Q: What is the target, and where does the binder sit on it?

A: It is a bacterial protein containing a right-handed beta helix domain. The site is a run of short strands and loops near its N-terminus, where a 63-residue minibinder pairs backbone to backbone. All the structures and binding outcomes here are computed, not measured.

Q: The target sequence is: MARAGVWYTDNITVENAVIEAPKNFRRCRGVNLQNVNFPNAAETLWSCDDVVLEHVSAKGDYFAMNSQNMELRDFQLVGNYSFDGVKNMEIHNARMLSKDAFWNSENVMVYDSFISGEYLGWNAKNLH

The starting binder is: MRLRYELDIPGDIVVVVEVDITEDSTSLRIRATGIIRILAIDDESITLVAGGREVRLPLRPRR

Folding the sequences together gives this model.
């Protein structure tokens, strides 16, 4: 069986795509996505560093677990357990439907956004 | 080592896929002038649909 995705990759750029492949972009550094849709976003963007998302939409659970140094602008998400364990994150103009978002997170700043779901930020540190 | 694919798809879609592999890192760039679908991608290949055409591009050179 081949690997299930793009793992351990540096300096990734994707512009103008619908990424249907699930469970992708793990342990990557320097991820820049612009105008990208993840209809199968389960377990995507795990343990990444230096992530910039602009005009990204995602549907799936466990989006971006344990990632750090993230900037998101114009972001939409439907899925539970989003951003578990993330560190140093800034979100602008987001719409999220996510139970248990930002659990175990640290230093998360949310601007001009709507986040709906239960149990937001359990065990979070410095969530605004 | 670098791989670069440039696909001119009817309907004014241009897709560029670039992979740059060094001893210490791998860089990946996927840019399109219109919306493409990426059906599968891993360290060996990418399968995409652009303009209704499905194309599989290797991301590692053969030897």
């Amino acid at each position: 069986m081949a690997r299930a995705g793009v793992w351990y990759t540096d300096n990734i750029t994707v512009e103008n795509a619908v990424i249907e492949a699930p469970k992708n972009f793990r342990r990557c550094r320097g991820v820049n996505l612009q105008n990208v849709n993840f209809p199968n976003a389960a377990e995507t963007l795990w343990s990444c560093d230096d992530v910039v998302l602009e005009h990204v939409s995602a549907k799936g659970d466990y989006f971006a677990m344990n990632s750090q140094n993230m900037e998101l602008r114009d972001f939409q998400l439907v899925g539970n357990y989003s951003f578990d364990g993330v560190k140093n994150m800034e979100i602008h103009n987001a719409r999220m439907l996510s139970k248990d978002a930002f659990w175990n997170s640290e230093n998360v700043m949310v601007y001009d956004s709507f986040i709906s779901g239960e149990y937001l930020g359990w065990n979070a540190k410095n969530l605004h | 080592m670098r791989l670069r694919y440039e696909l001119d798809i009817p309907g004014d879609i241009v897709v560029v896929v670039e992979v740059d592999i060094t001893e210490d890192s791998t860089s990946l760039r996927i840019r399109a002038t219109g919306i493409i679908r990426i059906l599968a991608i891993d360290d060996e290949s990418i399968t995409l649909v652009a303009g209704g055409r499905e194309v599989r591009l290797p991301l590692r050179p053969r030897r």

How do they meet?

A: In the binder's third strand, Thr26, Leu28, Ile30 and Ala32 form backbone hydrogen bonds along the target from Asp10 to Asn16. In its fourth, Ile36 and Ile38 continue the pairing to target Glu20. Binder Leu28 and Ile41 rest against target Val6, while binder Arg31, Arg37 and Asp43 form salt bridges with target Glu15, Glu20 and Arg3, respectively. This design is the first baseline, meaning the best so far, from which each mutant is made.

Q: Is the S27T mutant worse at binding than the baseline?

A: No, they are predicted to be comparable, so the baseline stays. Binder Ser27, in the third strand, only grazes target Asp10 and Asn11. Threonine adds a methyl group and settles against Asn11, but the closer contact brings no clear gain.

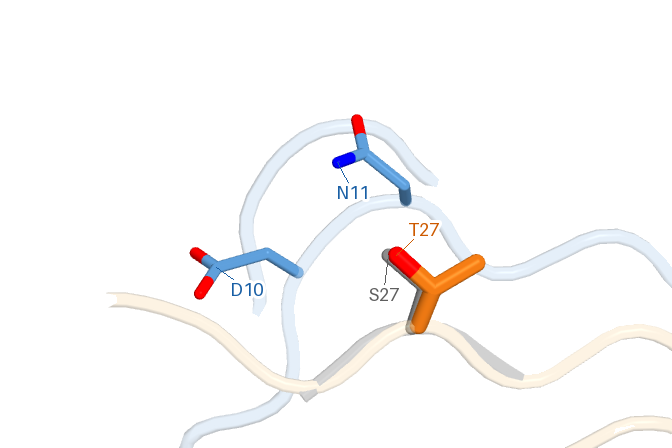
S27T beside target Asp10 and Asn11, with the old side chain gray, the new one orange and target residues blue. Here and below, any dashes link polar atoms that lie close in one sampled model; the text counts only contacts that most of the models share.

Q: Do T33N and L39H together make a weaker binder?

A: Not weaker, just equivalent in the prediction, and neither is kept. Binder loop position 33 gives up a faint contact with target Asn16. In the fourth strand, His39 hydrogen-bonds to target Glu20 and pairs backbones with Ala21, both of which leucine only brushes. However, binder Ala32 loses its backbone bond to target Glu15, so gains and losses may cancel.

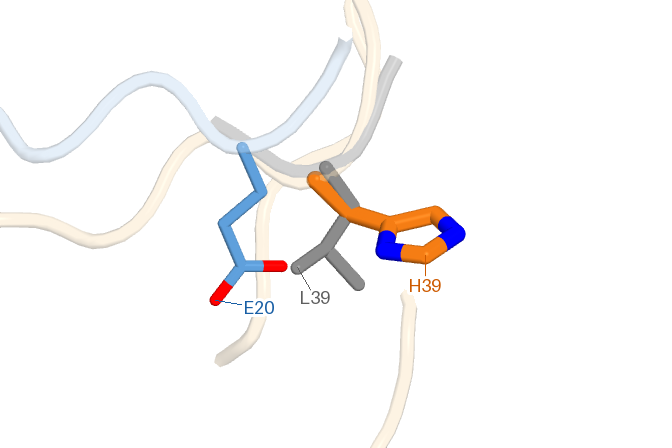
L39H beside target Glu20.

Q: Would A40V strengthen the binder's grip?

A: No, predicted binding stays roughly where it is, and alanine remains. Valine generally suits a strand, but at this fourth-strand position it reaches target Ala21 no better than alanine does.

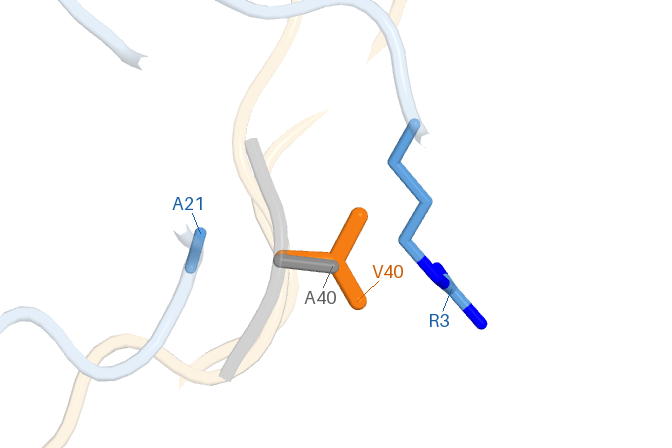
A40V with target Arg3 and Ala21.

Q: Is the mutant with I30G and I41F worse than the baseline?

A: Yes, it is predicted to be far worse, and is dropped. In the baseline, binder Ile30 lies against target Val14 and pairs with Thr13 and Glu15, while binder Ile41 meets target Val6 and bonds through its backbone to Asn24. The mutant cannot be placed reliably on the target. Glycine may loosen the strand, or phenylalanine may crowd the interface, but the effects cannot be separated.

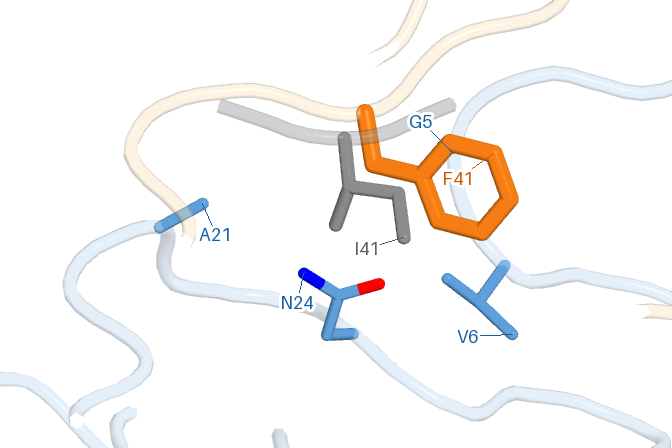
I41F among target Gly5, Val6, Ala21 and Asn24.

Q: Does combining L39K with I41Y weaken binding?

A: Yes, the modelled binding is much weaker, so the baseline stands. Binder Lys39, like leucine, skims target Glu20 and Ala21. Binder Tyr41 still meets target Val6 but loses the backbone bond to Asn24. Binder Asp42 also leaves target Gly5, and binder Ala32 loses its bond to target Glu15. The bulky ring may displace the strand, though lysine could contribute.

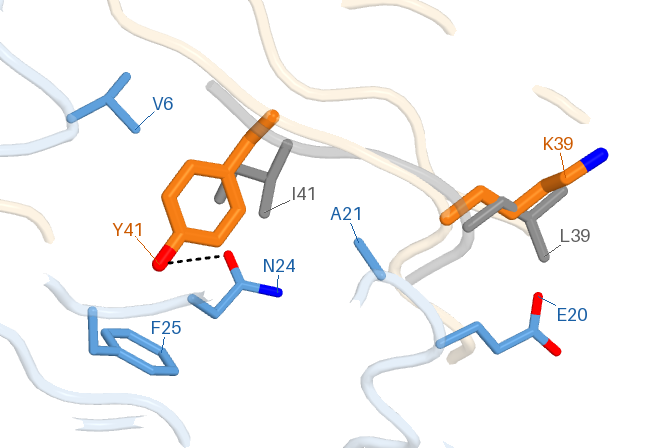
I41Y and L39K with target Val6, Glu20, Ala21, Asn24 and Phe25.

Q: Would A32L with D42G tighten the grip?

A: No, the predicted grip weakens greatly, and both are discarded. Binder Ala32 normally bonds through its backbone to target Glu15 and Asn16, and binder Asp42 rests on target Gly5. No dependable bound structure emerges for the mutant. Leucine might be too large at the end of the third strand, or glycine too flexible in the fourth.

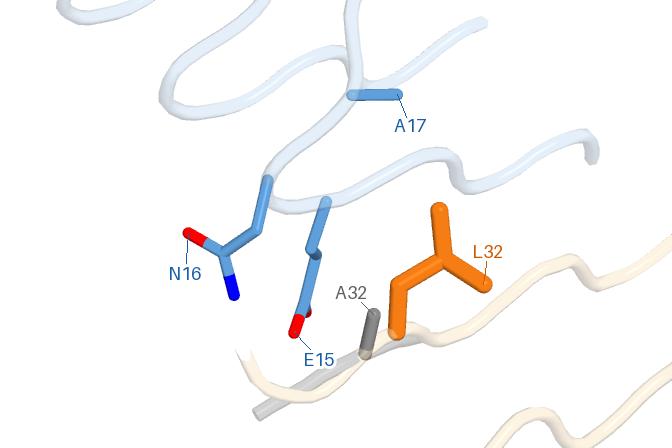
A32L near target Glu15, Asn16 and Ala17.

Q: Is the mutant carrying L28T and R37I a worse binder?

A: Yes, far worse by prediction, so it is set aside. Its position on the target is uncertain, leaving only the old contacts as clues. Threonine is shorter and more polar than binder Leu28, which covers target Val6, and isoleucine cannot replace the salt bridge from binder Arg37 to target Glu20. Either loss could matter.

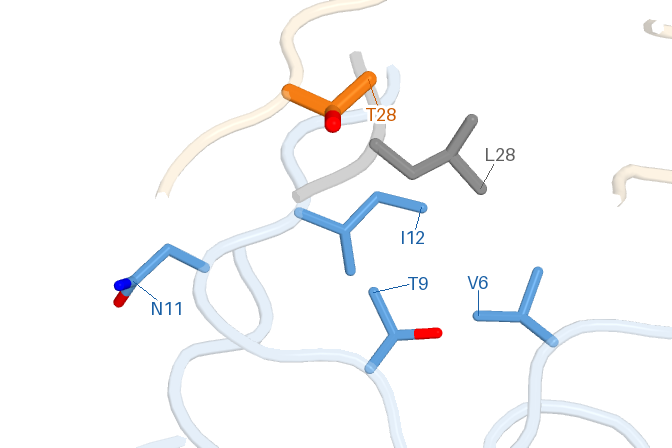
L28T with target Val6, Thr9, Asn11 and Ile12.

Q: Do I30L and I36F make this a weaker binder?

A: Yes, it is expected to be weaker, and both isoleucines stay. The two binder positions retain their backbone bonds and their contacts with target Val14 and Ala17, and the new ring also meets target Asn16. Elsewhere, binder Leu28 loses contact with target Val6. Removing two beta-branched residues, which favor strands, may be the cost, but the contacts do not settle it.

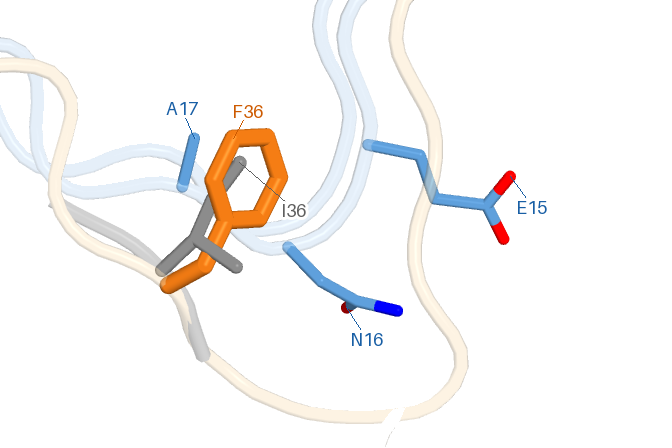
I36F beside target Glu15, Asn16 and Ala17.

Q: Would R29E with L39I strengthen binding?

A: No, computed binding is about the same, and neither is carried forward. Binder Arg29 leans on target Thr13, which glutamate hardly reaches. Binder Ile39 stays at the fringe of target Glu20 and Ala21. The backbone bond from binder Ile41 to target Asn24 disappears too, suggesting that its loss alone does not explain the earlier tyrosine mutant.

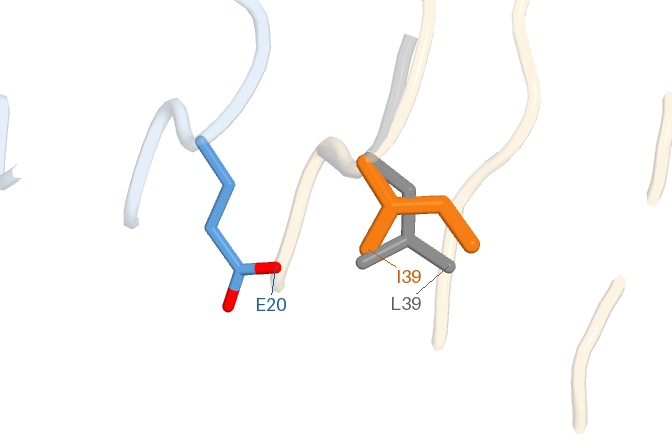
L39I beside target Glu20.

Q: Is S25L worse at binding than the baseline?

A: Yes, it is predicted to be far worse, so serine stays. Binder Ser25 sits in a loop against target Asp10, and with leucine there is no trustworthy docked arrangement. A small polar side chain plausibly suits this spot beside a carboxylate better than a larger, greasy one.

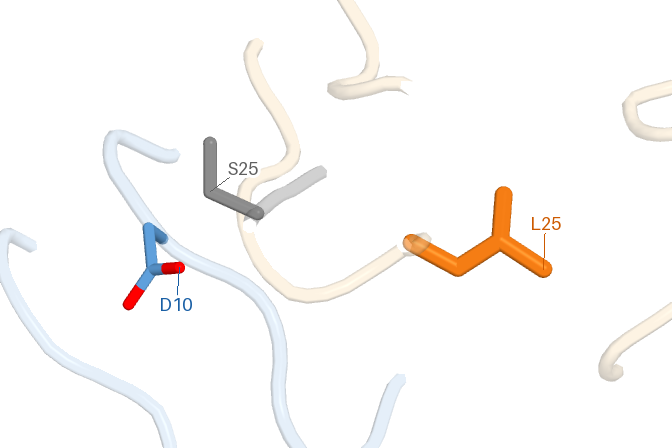
S25L near target Asp10, with the mutant laid onto the earlier design's pose.

Q: Does I36A make the binder weaker?

A: Not weaker, just equivalent as modelled, so the baseline is unchanged. Binder Ala36 preserves the backbone bonds to target Asn16 and Val18 and the contact with Ala17, suggesting that a large side chain is unnecessary. Binder Ile35 and Arg37 gain packing against target Ala17 and Glu20, respectively. Binder Leu28 loses target Val6, here without an evident penalty.

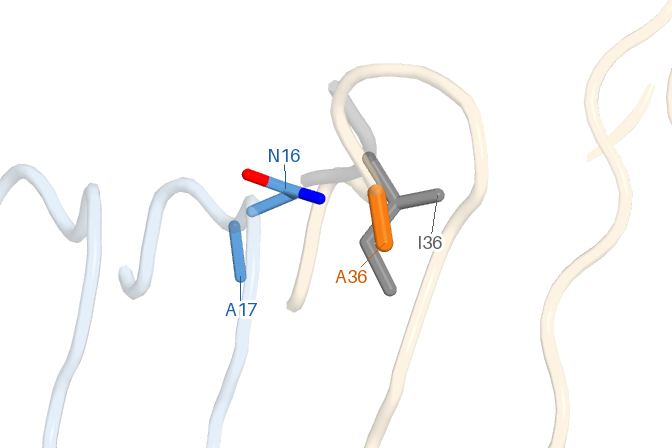
I36A with target Asn16 and Ala17.

Q: Would I30P improve the hold on the target?

A: No, it sharply weakens the predicted hold and is rejected. The mutant has no reliable placement. Binder Ile30 pairs backbones with target Thr13 and Glu15, whereas proline lacks an amide hydrogen and distorts strands, so it probably breaks that pairing.

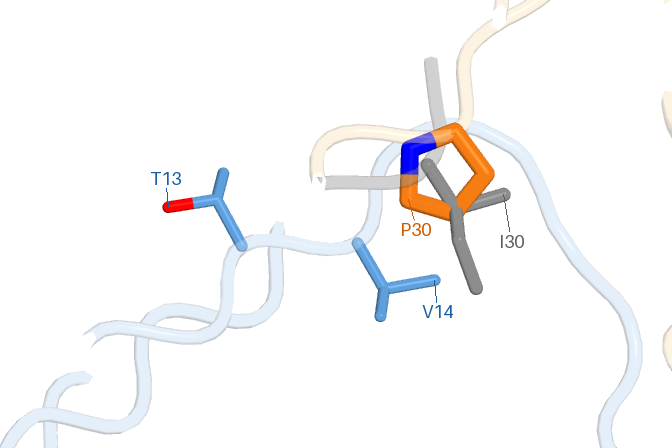
I30P beside target Thr13 and Val14.

Q: Is the D24N mutant worse than the baseline?

A: No, their predicted binding is comparable, and aspartate remains. Binder loop position 24 makes only glancing contact with target Asp10 either way, so removing its negative charge probably relieves little repulsion.

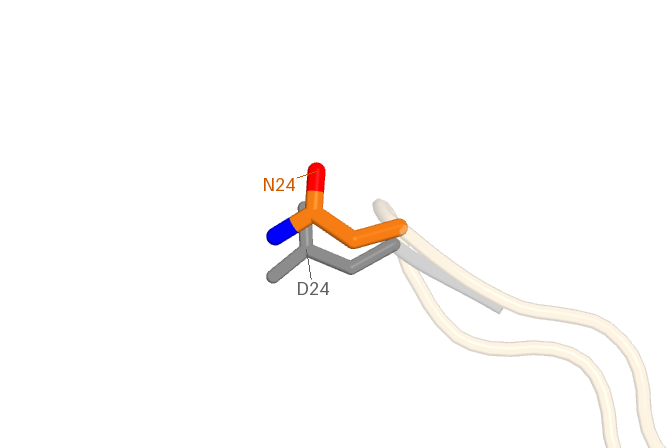
D24N, with no target residue close enough to be drawn.

Q: Does D43N weaken binding to the target?

A: It is predicted to strengthen it, in fact, and this mutant becomes the baseline. Binder Asp43, in the loop after the fourth strand, forms a salt bridge with target Arg3. Asparagine trades that for a hydrogen bond to the backbone of target Trp7, and binder Ser27 gains contact with target Asn11. An amide can donate hydrogen bonds as well as accept them, and the target's backbone may be a steadier partner than a flexible arginine.

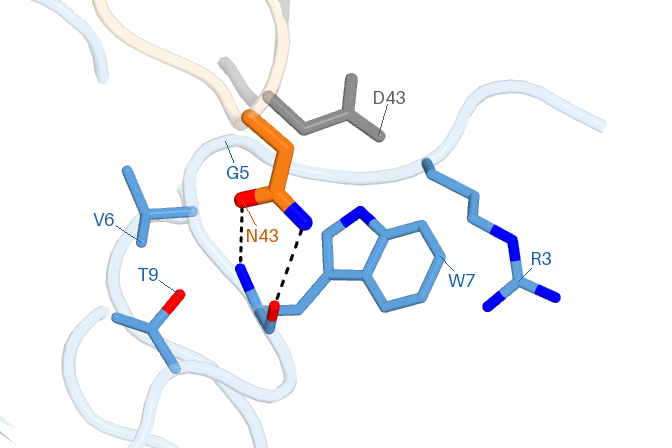
D43N among target Arg3, Gly5, Val6, Trp7 and Thr9.

Q: Would V19S strengthen the grip?

A: No, expected binding hardly moves, and valine is retained. Binder position 19 lies in the second strand and has no lasting target contact with either side chain. Binder Leu28 loses its contact with target Val6, again with no clear cost.

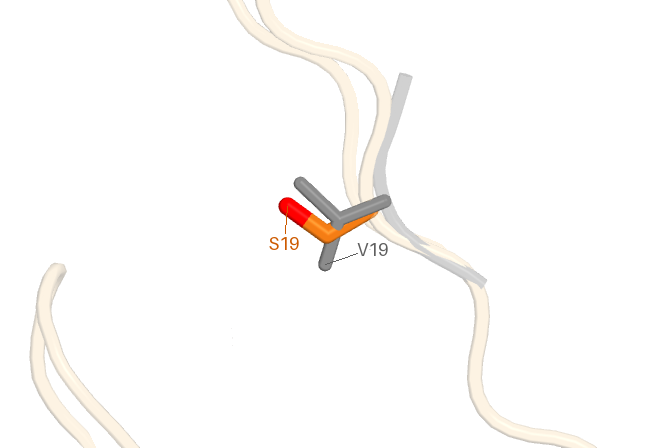
V19S, with no target residue near enough to show.

Q: Is the mutant with A40D and I41L worse at binding?

A: No, it is computed to be comparable, and the baseline stays. Binder Asp40, like alanine, scarcely reaches target Ala21. Binder Leu41 keeps the contact with target Val6 and the bond to Asn24, and also meets Phe25, while binder Ile38 gains a backbone bond to target Ala21. Another aliphatic residue seems to fit at 41, although the added contacts bring no advantage.

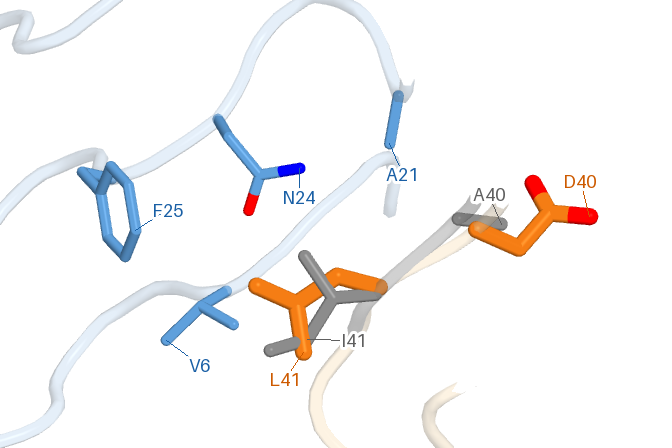
I41L and A40D with target Val6, Ala21, Asn24 and Phe25.

Q: Do L28W and R29K make a weaker binder?

A: Yes, a far weaker one in the prediction, and neither is kept. Binder Trp28 retains leucine's backbone bonds and its contact with target Val6, adding Thr9, Ile12 and Phe25. Binder Lys29 rests on target Thr13 as arginine does. These contacts do not explain the drop. The large indole may strain the fit, but its effect is not isolated from lysine's.

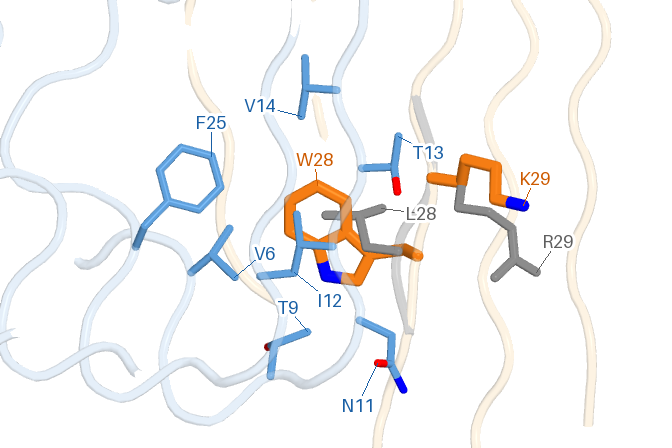
L28W and R29K with target Val6, Thr9, Ile12, Thr13, Phe25 and their neighbors.

Q: Would G34K with D42S strengthen the grip?

A: Yes, the pair strengthens predicted binding and joins D43N in the baseline. Binder loop position 34 still only brushes target Asn16, and binder Ser42 lies against target Gly5 as aspartate does, so the contacts offer no explanation. Both mutations make the binder's charge more positive, which might suit a site bearing Asp10, Glu15 and Glu20, but neither can be credited alone.

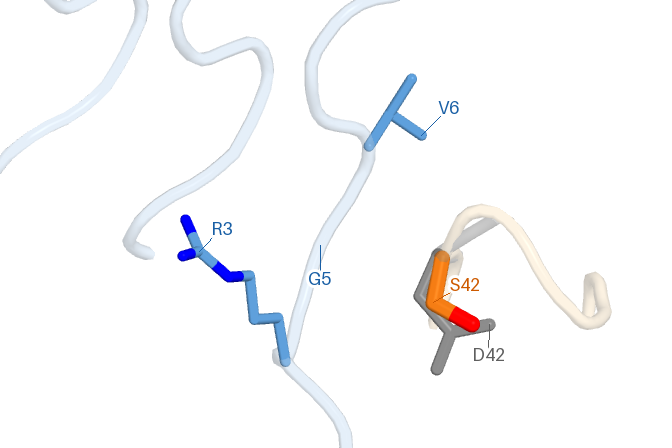
D42S near target Arg3, Gly5 and Val6.

Q: Which design is best overall?

A: The one carrying G34K, D42S and D43N, which is predicted to bind better than the start and has a confidently modelled interface. Its sequence is: MRLRYELDIPGDIVVVVEVDITEDSTSLRIRATKIIRILAISNESITLVAGGREVRLPLRPRR

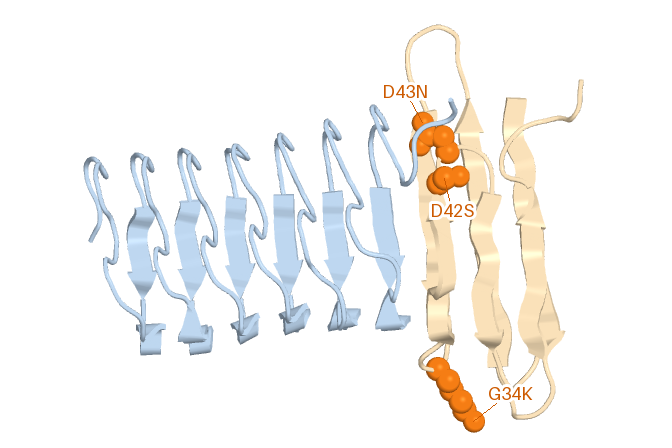
The whole final complex, with the target pale blue, the binder pale orange and the side chains changed by G34K, D42S and D43N as orange spheres.

Q: What does this target want from a binder?

A: The predictions favor strands that pair with the target's backbone from Asp10 to Glu20, through binder Thr26, Leu28, Ile30, Ala32, Ile36 and Ile38. They favor medium aliphatic side chains near target Val6, with leucine at binder position 28 and isoleucine or leucine at 41. The best design also keeps Ile30 against target Val14, Ile38 against target Ala17 and Ile19, and Arg31 and Arg37 opposite the target's glutamates, though these side chains' individual contributions are unresolved.

At the ends of the interface, the predictions favor small polar binder residues: Ser25 beside target Asp10, Asn43 reaching the backbone of target Trp7, and Ser42 when accompanied by Lys34. Binder positions 19, 24, 27, 29, 39 and 40 tolerate some change, and 36 can shrink to alanine.

They disfavor proline at binder position 30 and leucine at 25. On the less certain evidence of paired mutations, they also disfavor aromatic rings at 28, 36 and 41, glycine in the pairing strands, and extra bulk at 32. More contacts alone do not mean stronger predicted binding.